# Editing a nanobody against a class I cytochrome c

The target was a class I cytochrome c from Pseudomonadota: MKLLTTLFLAGGLMTASFAYAAPDADAAQALLKKSNCTKCHSVDKKKDGPAYKEVAKKYKGKADAEAKLLTHITTGPMIEIDGVKEEHSKVKSSDVAEQKNLVQWILSL

The starting nanobody, numbered sequentially along its chain: QLQLVESGGGLVQAGGSMRLSCAASRNTDDYTMGWHRQAPGKQRELVAKIMFDITSYADSVKGRFTISRDNTKNTVYLQMNSLKVEDTAVYYCAAKHHDTQEYYWGQGTQVTVSS

Backbone model:
């Protein structure tokens, strides 16, 4: 009688929790100030531009949120304020990591 | 309160030029400064605005009008070139506070463009 001992290796399912590093809020806010974004935006009040909390709410659960915001702050798309068209200001950084950090911080609000 | 006083309006022939001035009672760094106009029987419309060095224009005046600011004089200008009869209106200086979004208005100056 040959006992076939089938050893089931219980492979621990390593659920790789992809933890994104939290955005650096101090770096994001410094870039906002350097870029003059605070003249049109604040975190919680609408000015000429929307509050950043309202931007975060608008994009909640949207897979293209980061890409759309990156395009918005780097390309200067045409926007309308008070019935006139103007070019949106561009972030004063060519460093993609800094740009992404700012966008991720806005989306975290 | 911020006070705005317009000057420089009057009568001008079509194709002519005119410069409007708006003296502010204090520094305007916290404001978007602008010019609005109201033609007879029409609603007031934004013509031009300036925030820092960023300028914006209504399509009807783009390329003909130039807004500028002299912060040493707390004064905003509207240079109007290639004037048309349809530019006839009362022109108002406006200031929009960045934080409160409140508007402050001058009393207006008449611009009349004759053919």
């Amino acid at each position: 009688m040959k006992l076939l001992t089938t050893l089931f290796l219980a492979g621990g399912l390593m659920t790789a929790s992809f933890a994104y590093a939290a955005p650096d809020a101090d770096a994001a806010q410094a870039l906002l100030k350097k870029s003059n974004c605070t003249k049109c935006h604040s975190v919680d009040k609408k000015k000429d531009g929307p509050a950043y909390k309202e931007v975060a709410k608008k994009y909640k659960g949207k897979a293209d949120a980061e890409a759309k915001l990156l395009t918005h702050i780097t390309t200067g798309p045409m926007i309308e304020i008070d019935g006139v068209k103007e070019e949106h200001s561009k972030v004063k950084s060519s460093d993609v990591a800094e740009q992404k950090n700012l966008v991720q911080w806005i989306l975290s609000l | 309160q911020l006070q705005l006083v317009e000057s420089g309006g009057g009568l001008v022939q079509a194709g002519g030029s005119m410069r409007l001035s708006c003296a502010a009672s204090r520094n305007t760094d916290d404001y978007t400064m602008g010019w609005h106009r109201q033609a007879p029987g029409k609603q007031r419309e934004l013509v031009a605005k300036i925030m820092f060095d960023i300028t914006s224009y209504a399509d009807s005046v783009k390329g003909r009008f130039t807004i500028s600011r002299d912060n040493t004089k707390n004064t905003v200008y509207l240079q109007m070139n290639s004037l048309k009869v349809e530019d006839t209106a009362v022109y108002y200086c406006a200031a929009k506070h960045h934080d409160t979004q409140e508007y402050y208005w001058g009393q207006g100056t008449q611009v009349t463009v004759s053919s």

Every structure and binding outcome here was computed, and none was measured.

## 1. A58V

Taken alone, the A58V variant was predicted to bind about as tightly as the starting design. This CDR2 position only grazed the target's V84, whether it held alanine or the larger valine. Alanine stayed.

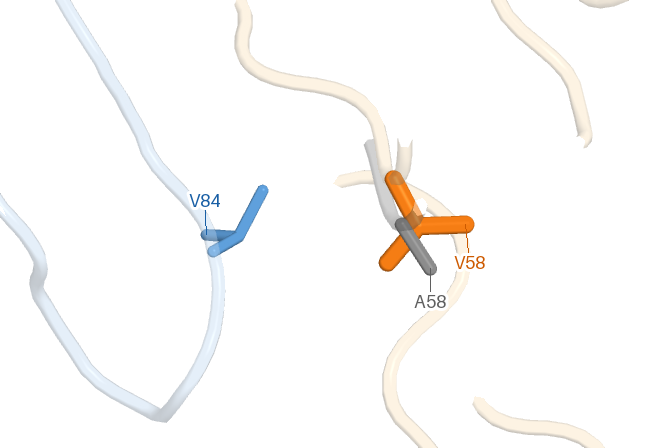
A58V beside the target's V84, with the old side chain in gray, the new one in orange and the target residue in blue. Throughout, dashed lines are the polar contacts of just the one model drawn; the description keeps to bonds found in a majority of the models.

## 2. Q101M

With Q101M, predicted binding improved. In CDR3, glutamine had rested against the target's K47, while methionine lay against both K47 and D48. Even charged residues have nonpolar carbons, and a flexible, hydrophobic side chain may have covered those of this loop better. The edit was carried forward.

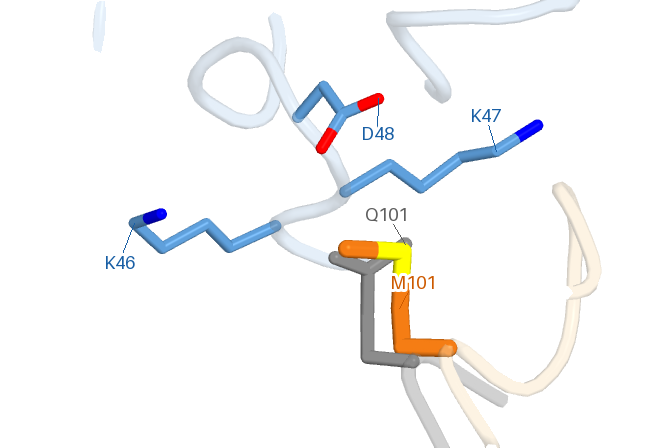
Q101M with the target's K46, K47 and D48.

## 3. M51F

For modelled binding, M51F was highly detrimental. The CDR2 methionine had nestled against C40 in a target helix, but the phenylalanine variant could not be placed reliably. A rigid ring may have been too bulky there. Methionine stayed.

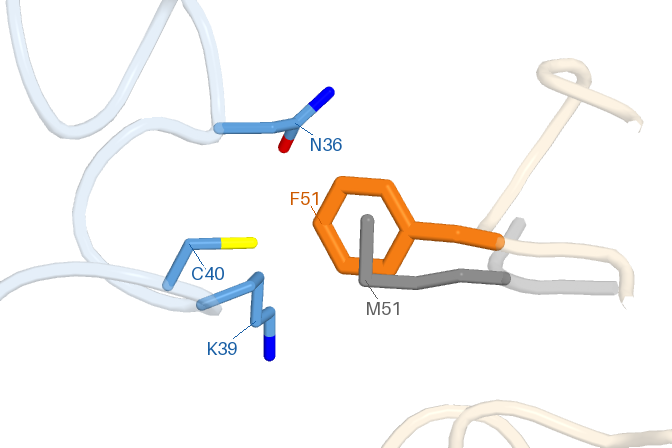
M51F with the target's N36, K39 and C40.

## 4. M101E

The M101E variant was predicted to bind far less tightly than the best design so far, and was dropped. Methionine had touched the target's K47 and D48, whereas glutamate gave no dependable bound structure. Repulsion from D48 may have outweighed any attraction to the lysine.

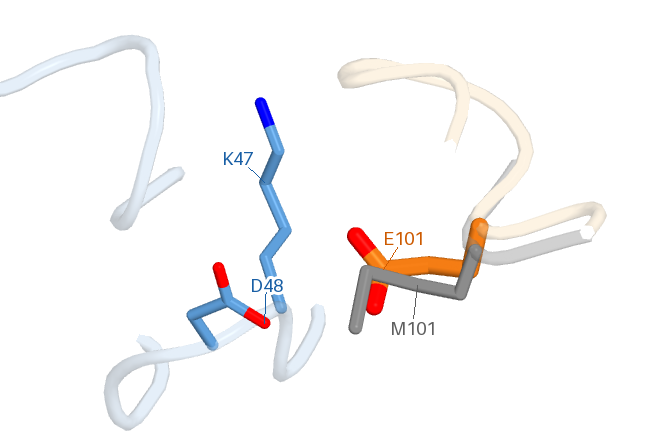
M101E with the target's K47 and D48.

## 5. I54R

With I54R, computed binding improved. Isoleucine in CDR2 had only brushed the target's S89. Arginine formed a salt bridge with the target's E86 and hydrogen bonds to S89 and the backbone of E87. Its long reach and positive tip probably suited this acidic strand. The edit joined Q101M in the best design so far.

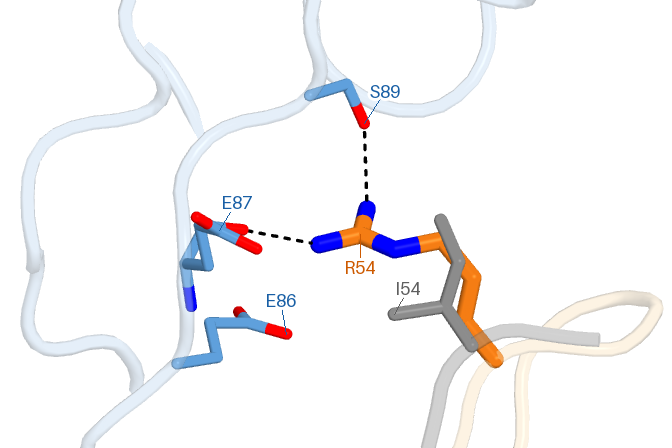
I54R with the target's E86, E87 and S89.

## 6. D29E

For predicted binding, D29E was neutral. This CDR1 residue hardly reached the target's K39, and lengthening the acidic side chain by one carbon produced no salt bridge. Aspartate was retained.

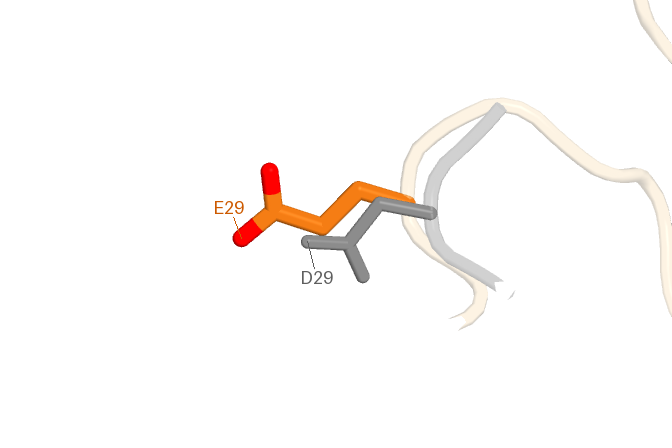
D29E, with no target residue close enough to draw.

## 7. M101H

On its own, M101H was expected to leave binding far weaker than in the best design so far. Methionine's packing against the target's K47 and D48 gave way to an uncertain binding arrangement. A stiff, polar ring may have fitted this loop poorly, and methionine stayed.

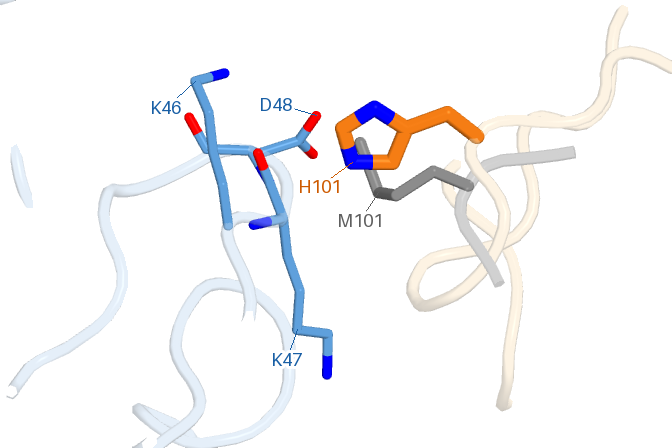
M101H with the target's K46, K47 and D48.

## 8. T100Q

With T100Q, modelled binding suffered. Neither threonine nor glutamine at this CDR3 position touched the target consistently, so the contacts did not explain the loss. The edit was discarded.

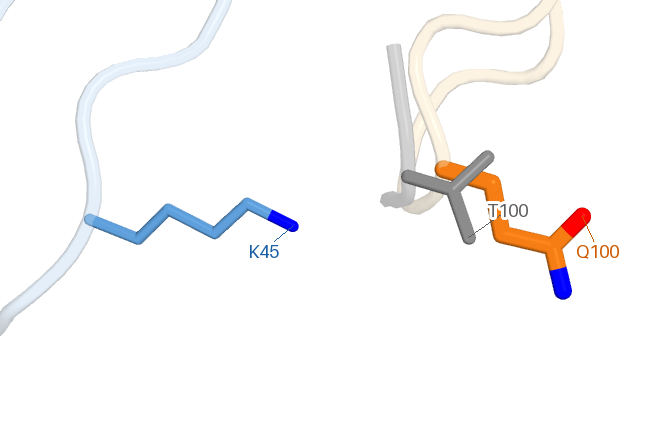
T100Q with the target's K45.

## 9. S56M

For computed binding, S56M was neutral. The CDR2 serine's hydrogen bond to the target's E86 was replaced by packing against V84 and E86. Elsewhere, the binder's D53 gained a salt bridge with the target's K92. Gains and losses may have cancelled, and the edit was not kept.

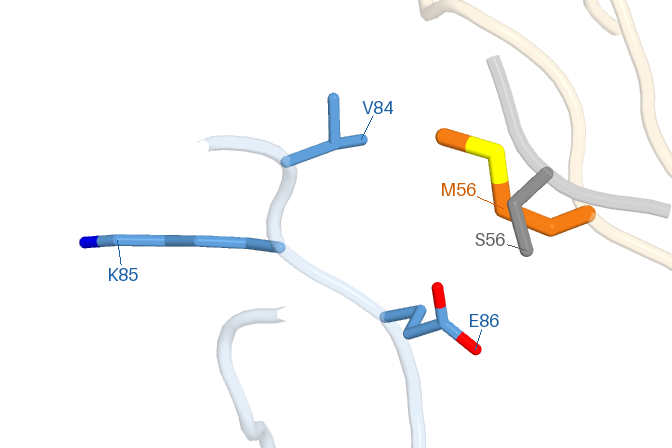
S56M with the target's V84, K85 and E86.

## 10. H98F

The H98F variant was predicted to bind about as tightly as the best design so far. Both rings at this CDR3 position leaned on the target's K39, although the backbone hydrogen bond to the target's K47 disappeared with phenylalanine. Ring packing may have mattered more than that bond. Histidine stayed.

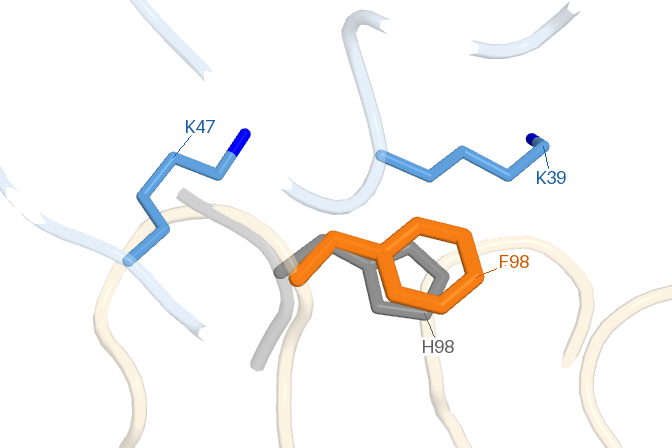
H98F with the target's K39 and K47.

## 11. K96H

With K96H, predicted binding suffered badly. The CDR3 lysine had formed salt bridges with D48 and D82, on separate target loops. Histidine managed only a hydrogen bond to D48, and the binder's M101 lost its contact with that same residue. Shorter and mostly uncharged, histidine probably could not hold both acids. Lysine was kept.

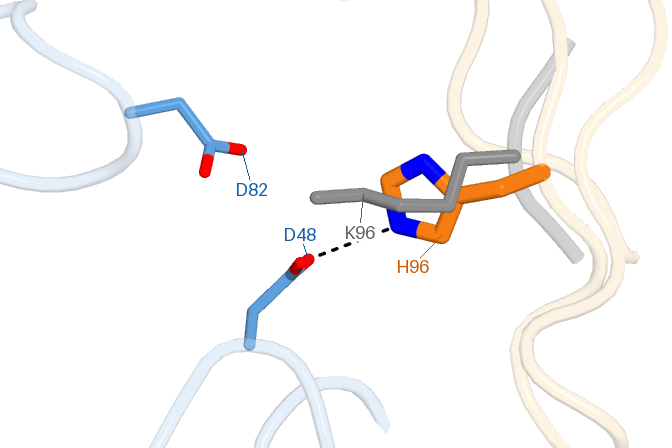
K96H with the target's D48 and D82.

## 12. D29I

For modelled binding, D29I was neutral, and it was not adopted. Like aspartate and glutamate before it, isoleucine merely skimmed the target's K39. This suggested that the negative charge here contributed little.

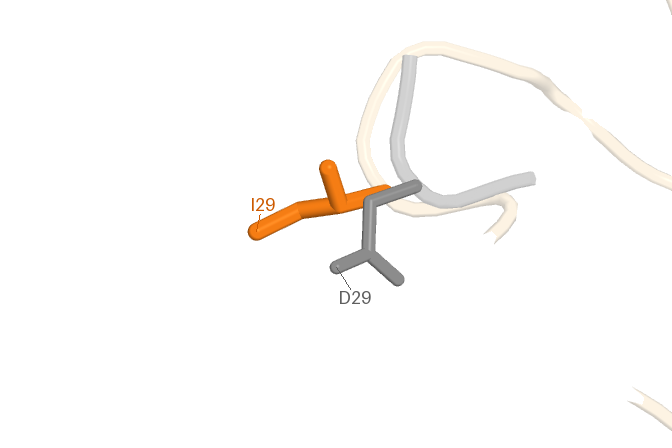
D29I, with no target residue near enough to show.

## 13. D99T

Taken alone, the D99T variant was expected to bind less tightly than the best design so far. Aspartate in CDR3 had made a salt bridge with the target's K47, which the uncharged threonine scarcely touched. The lost charge pair was the likely cost, and aspartate stayed.

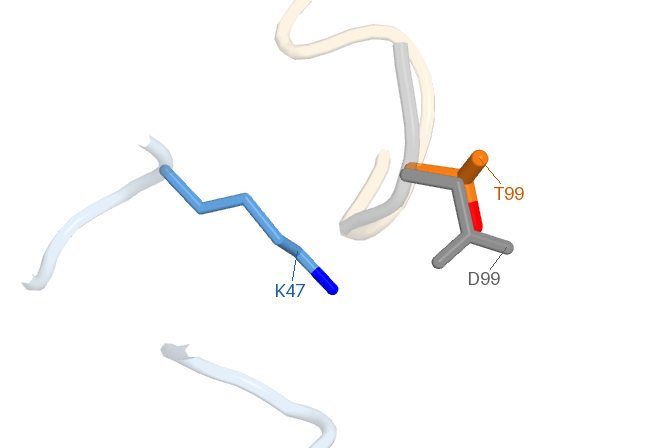
D99T with the target's K47.

## 14. D99L

With D99L, computed binding suffered heavily, and the edit was rejected. Leucine also traded the salt bridge with the target's K47 for a glancing contact. It may have fared worse than threonine because it put a larger, wholly nonpolar group in charged surroundings.

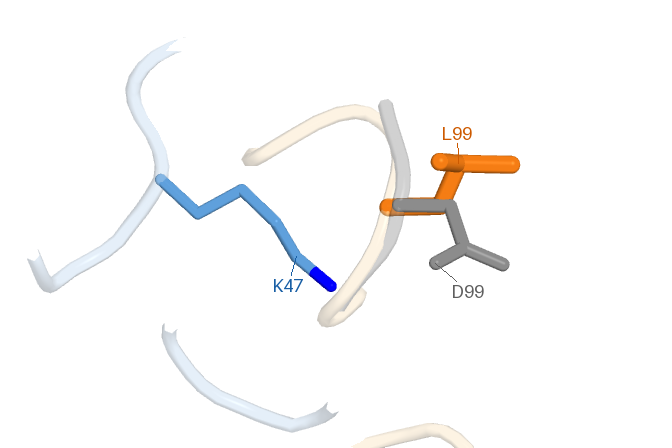
D99L with the target's K47.

## 15. K96R

For predicted binding, K96R was detrimental. Arginine preserved the salt bridges with the target's D48 and D82, so the contacts offered no clear explanation. Its broad, flat tip may have fitted less comfortably than lysine's compact one. Lysine remained.

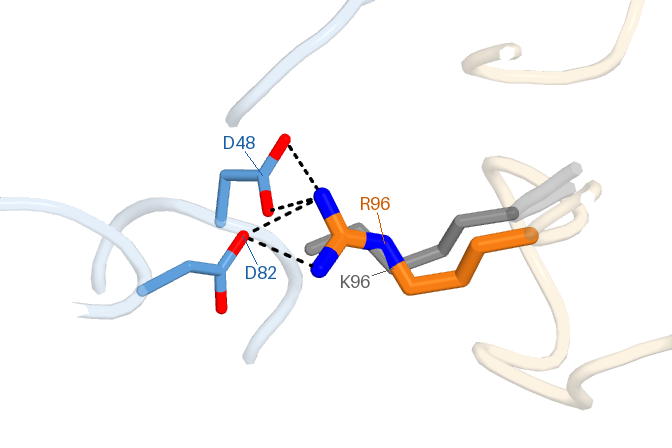
K96R with the target's D48 and D82.

## 16. S56A

The S56A variant was predicted to bind more tightly than the best design so far, and the edit was carried forward. Serine had hydrogen-bonded to the target's E86, while alanine simply sat against it. That bond may not have repaid the cost of pulling a hydroxyl away from water. Methionine had also removed the hydroxyl, without benefit, so small size probably mattered too.

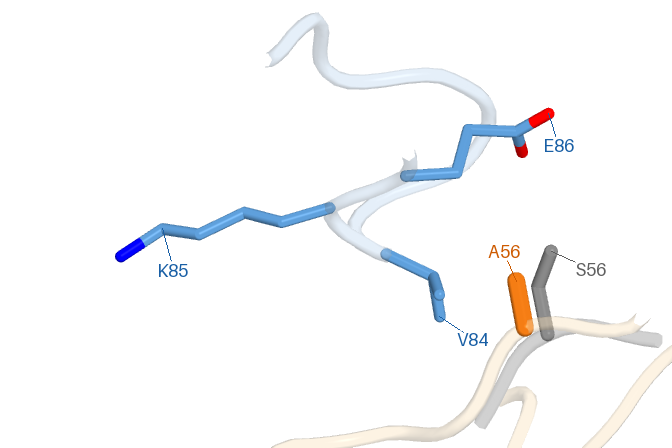
S56A with the target's V84, K85 and E86.

## 17. M51V

With M51V, modelled binding suffered. In the best design so far, methionine lay against the target's K39, next to its earlier partner C40. Valine made no lasting contact, probably because it was too short to reach the helix. Methionine was kept.

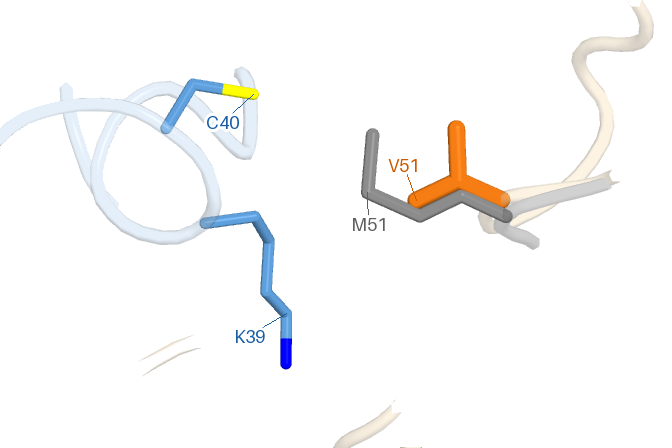
M51V with the target's K39 and C40.

## The final design and what this target wants

The best design overall carried I54R + S56A + Q101M: QLQLVESGGGLVQAGGSMRLSCAASRNTDDYTMGWHRQAPGKQRELVAKIMFDRTAYADSVKGRFTISRDNTKNTVYLQMNSLKVEDTAVYYCAAKHHDTMEYYWGQGTQVTVSS

It was predicted to bind far better than the starting design, with moderate confidence in the modelled interface.

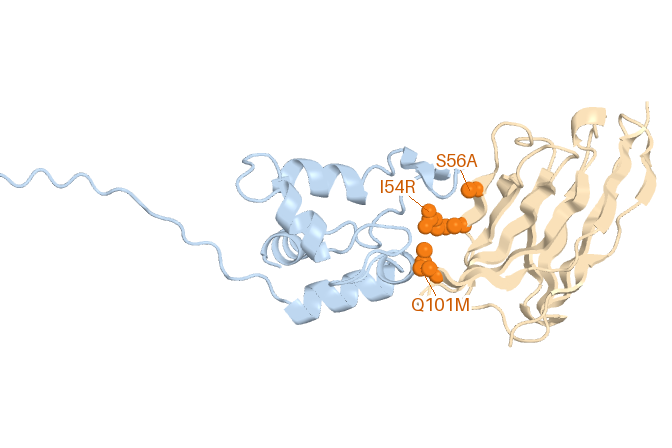
The final complex, with the target in pale blue, the binder in pale orange and the side chains changed by I54R + S56A + Q101M as orange spheres.

In the binder's CDR3, the predictions favored matched charges and flexible packing: lysine at 96 for the target's D48 and D82, aspartate at 99 for its K47, and methionine at 101 across its K47 and D48. At binder position 98, either histidine or phenylalanine served against the target's K39.

In CDR2, they favored arginine at 54 and a small, nonpolar alanine at 56, both meeting the target's E86, which also paired with the binder's K49. Binder position 51 did best with a long, pliable methionine against the target's helix. The binder's F52, L46 and D59 contacted the target's N36 and K39, V84, and K85 respectively, but like K49 they were never varied.

The predictions argued against removing the binder's charge at 96 or 99, placing phenylalanine or valine at 51, and placing glutamate or histidine at 101. Even arginine at 96 and glutamine at 100 carried a cost, while the edits at the peripheral positions 29 and 58 made little difference.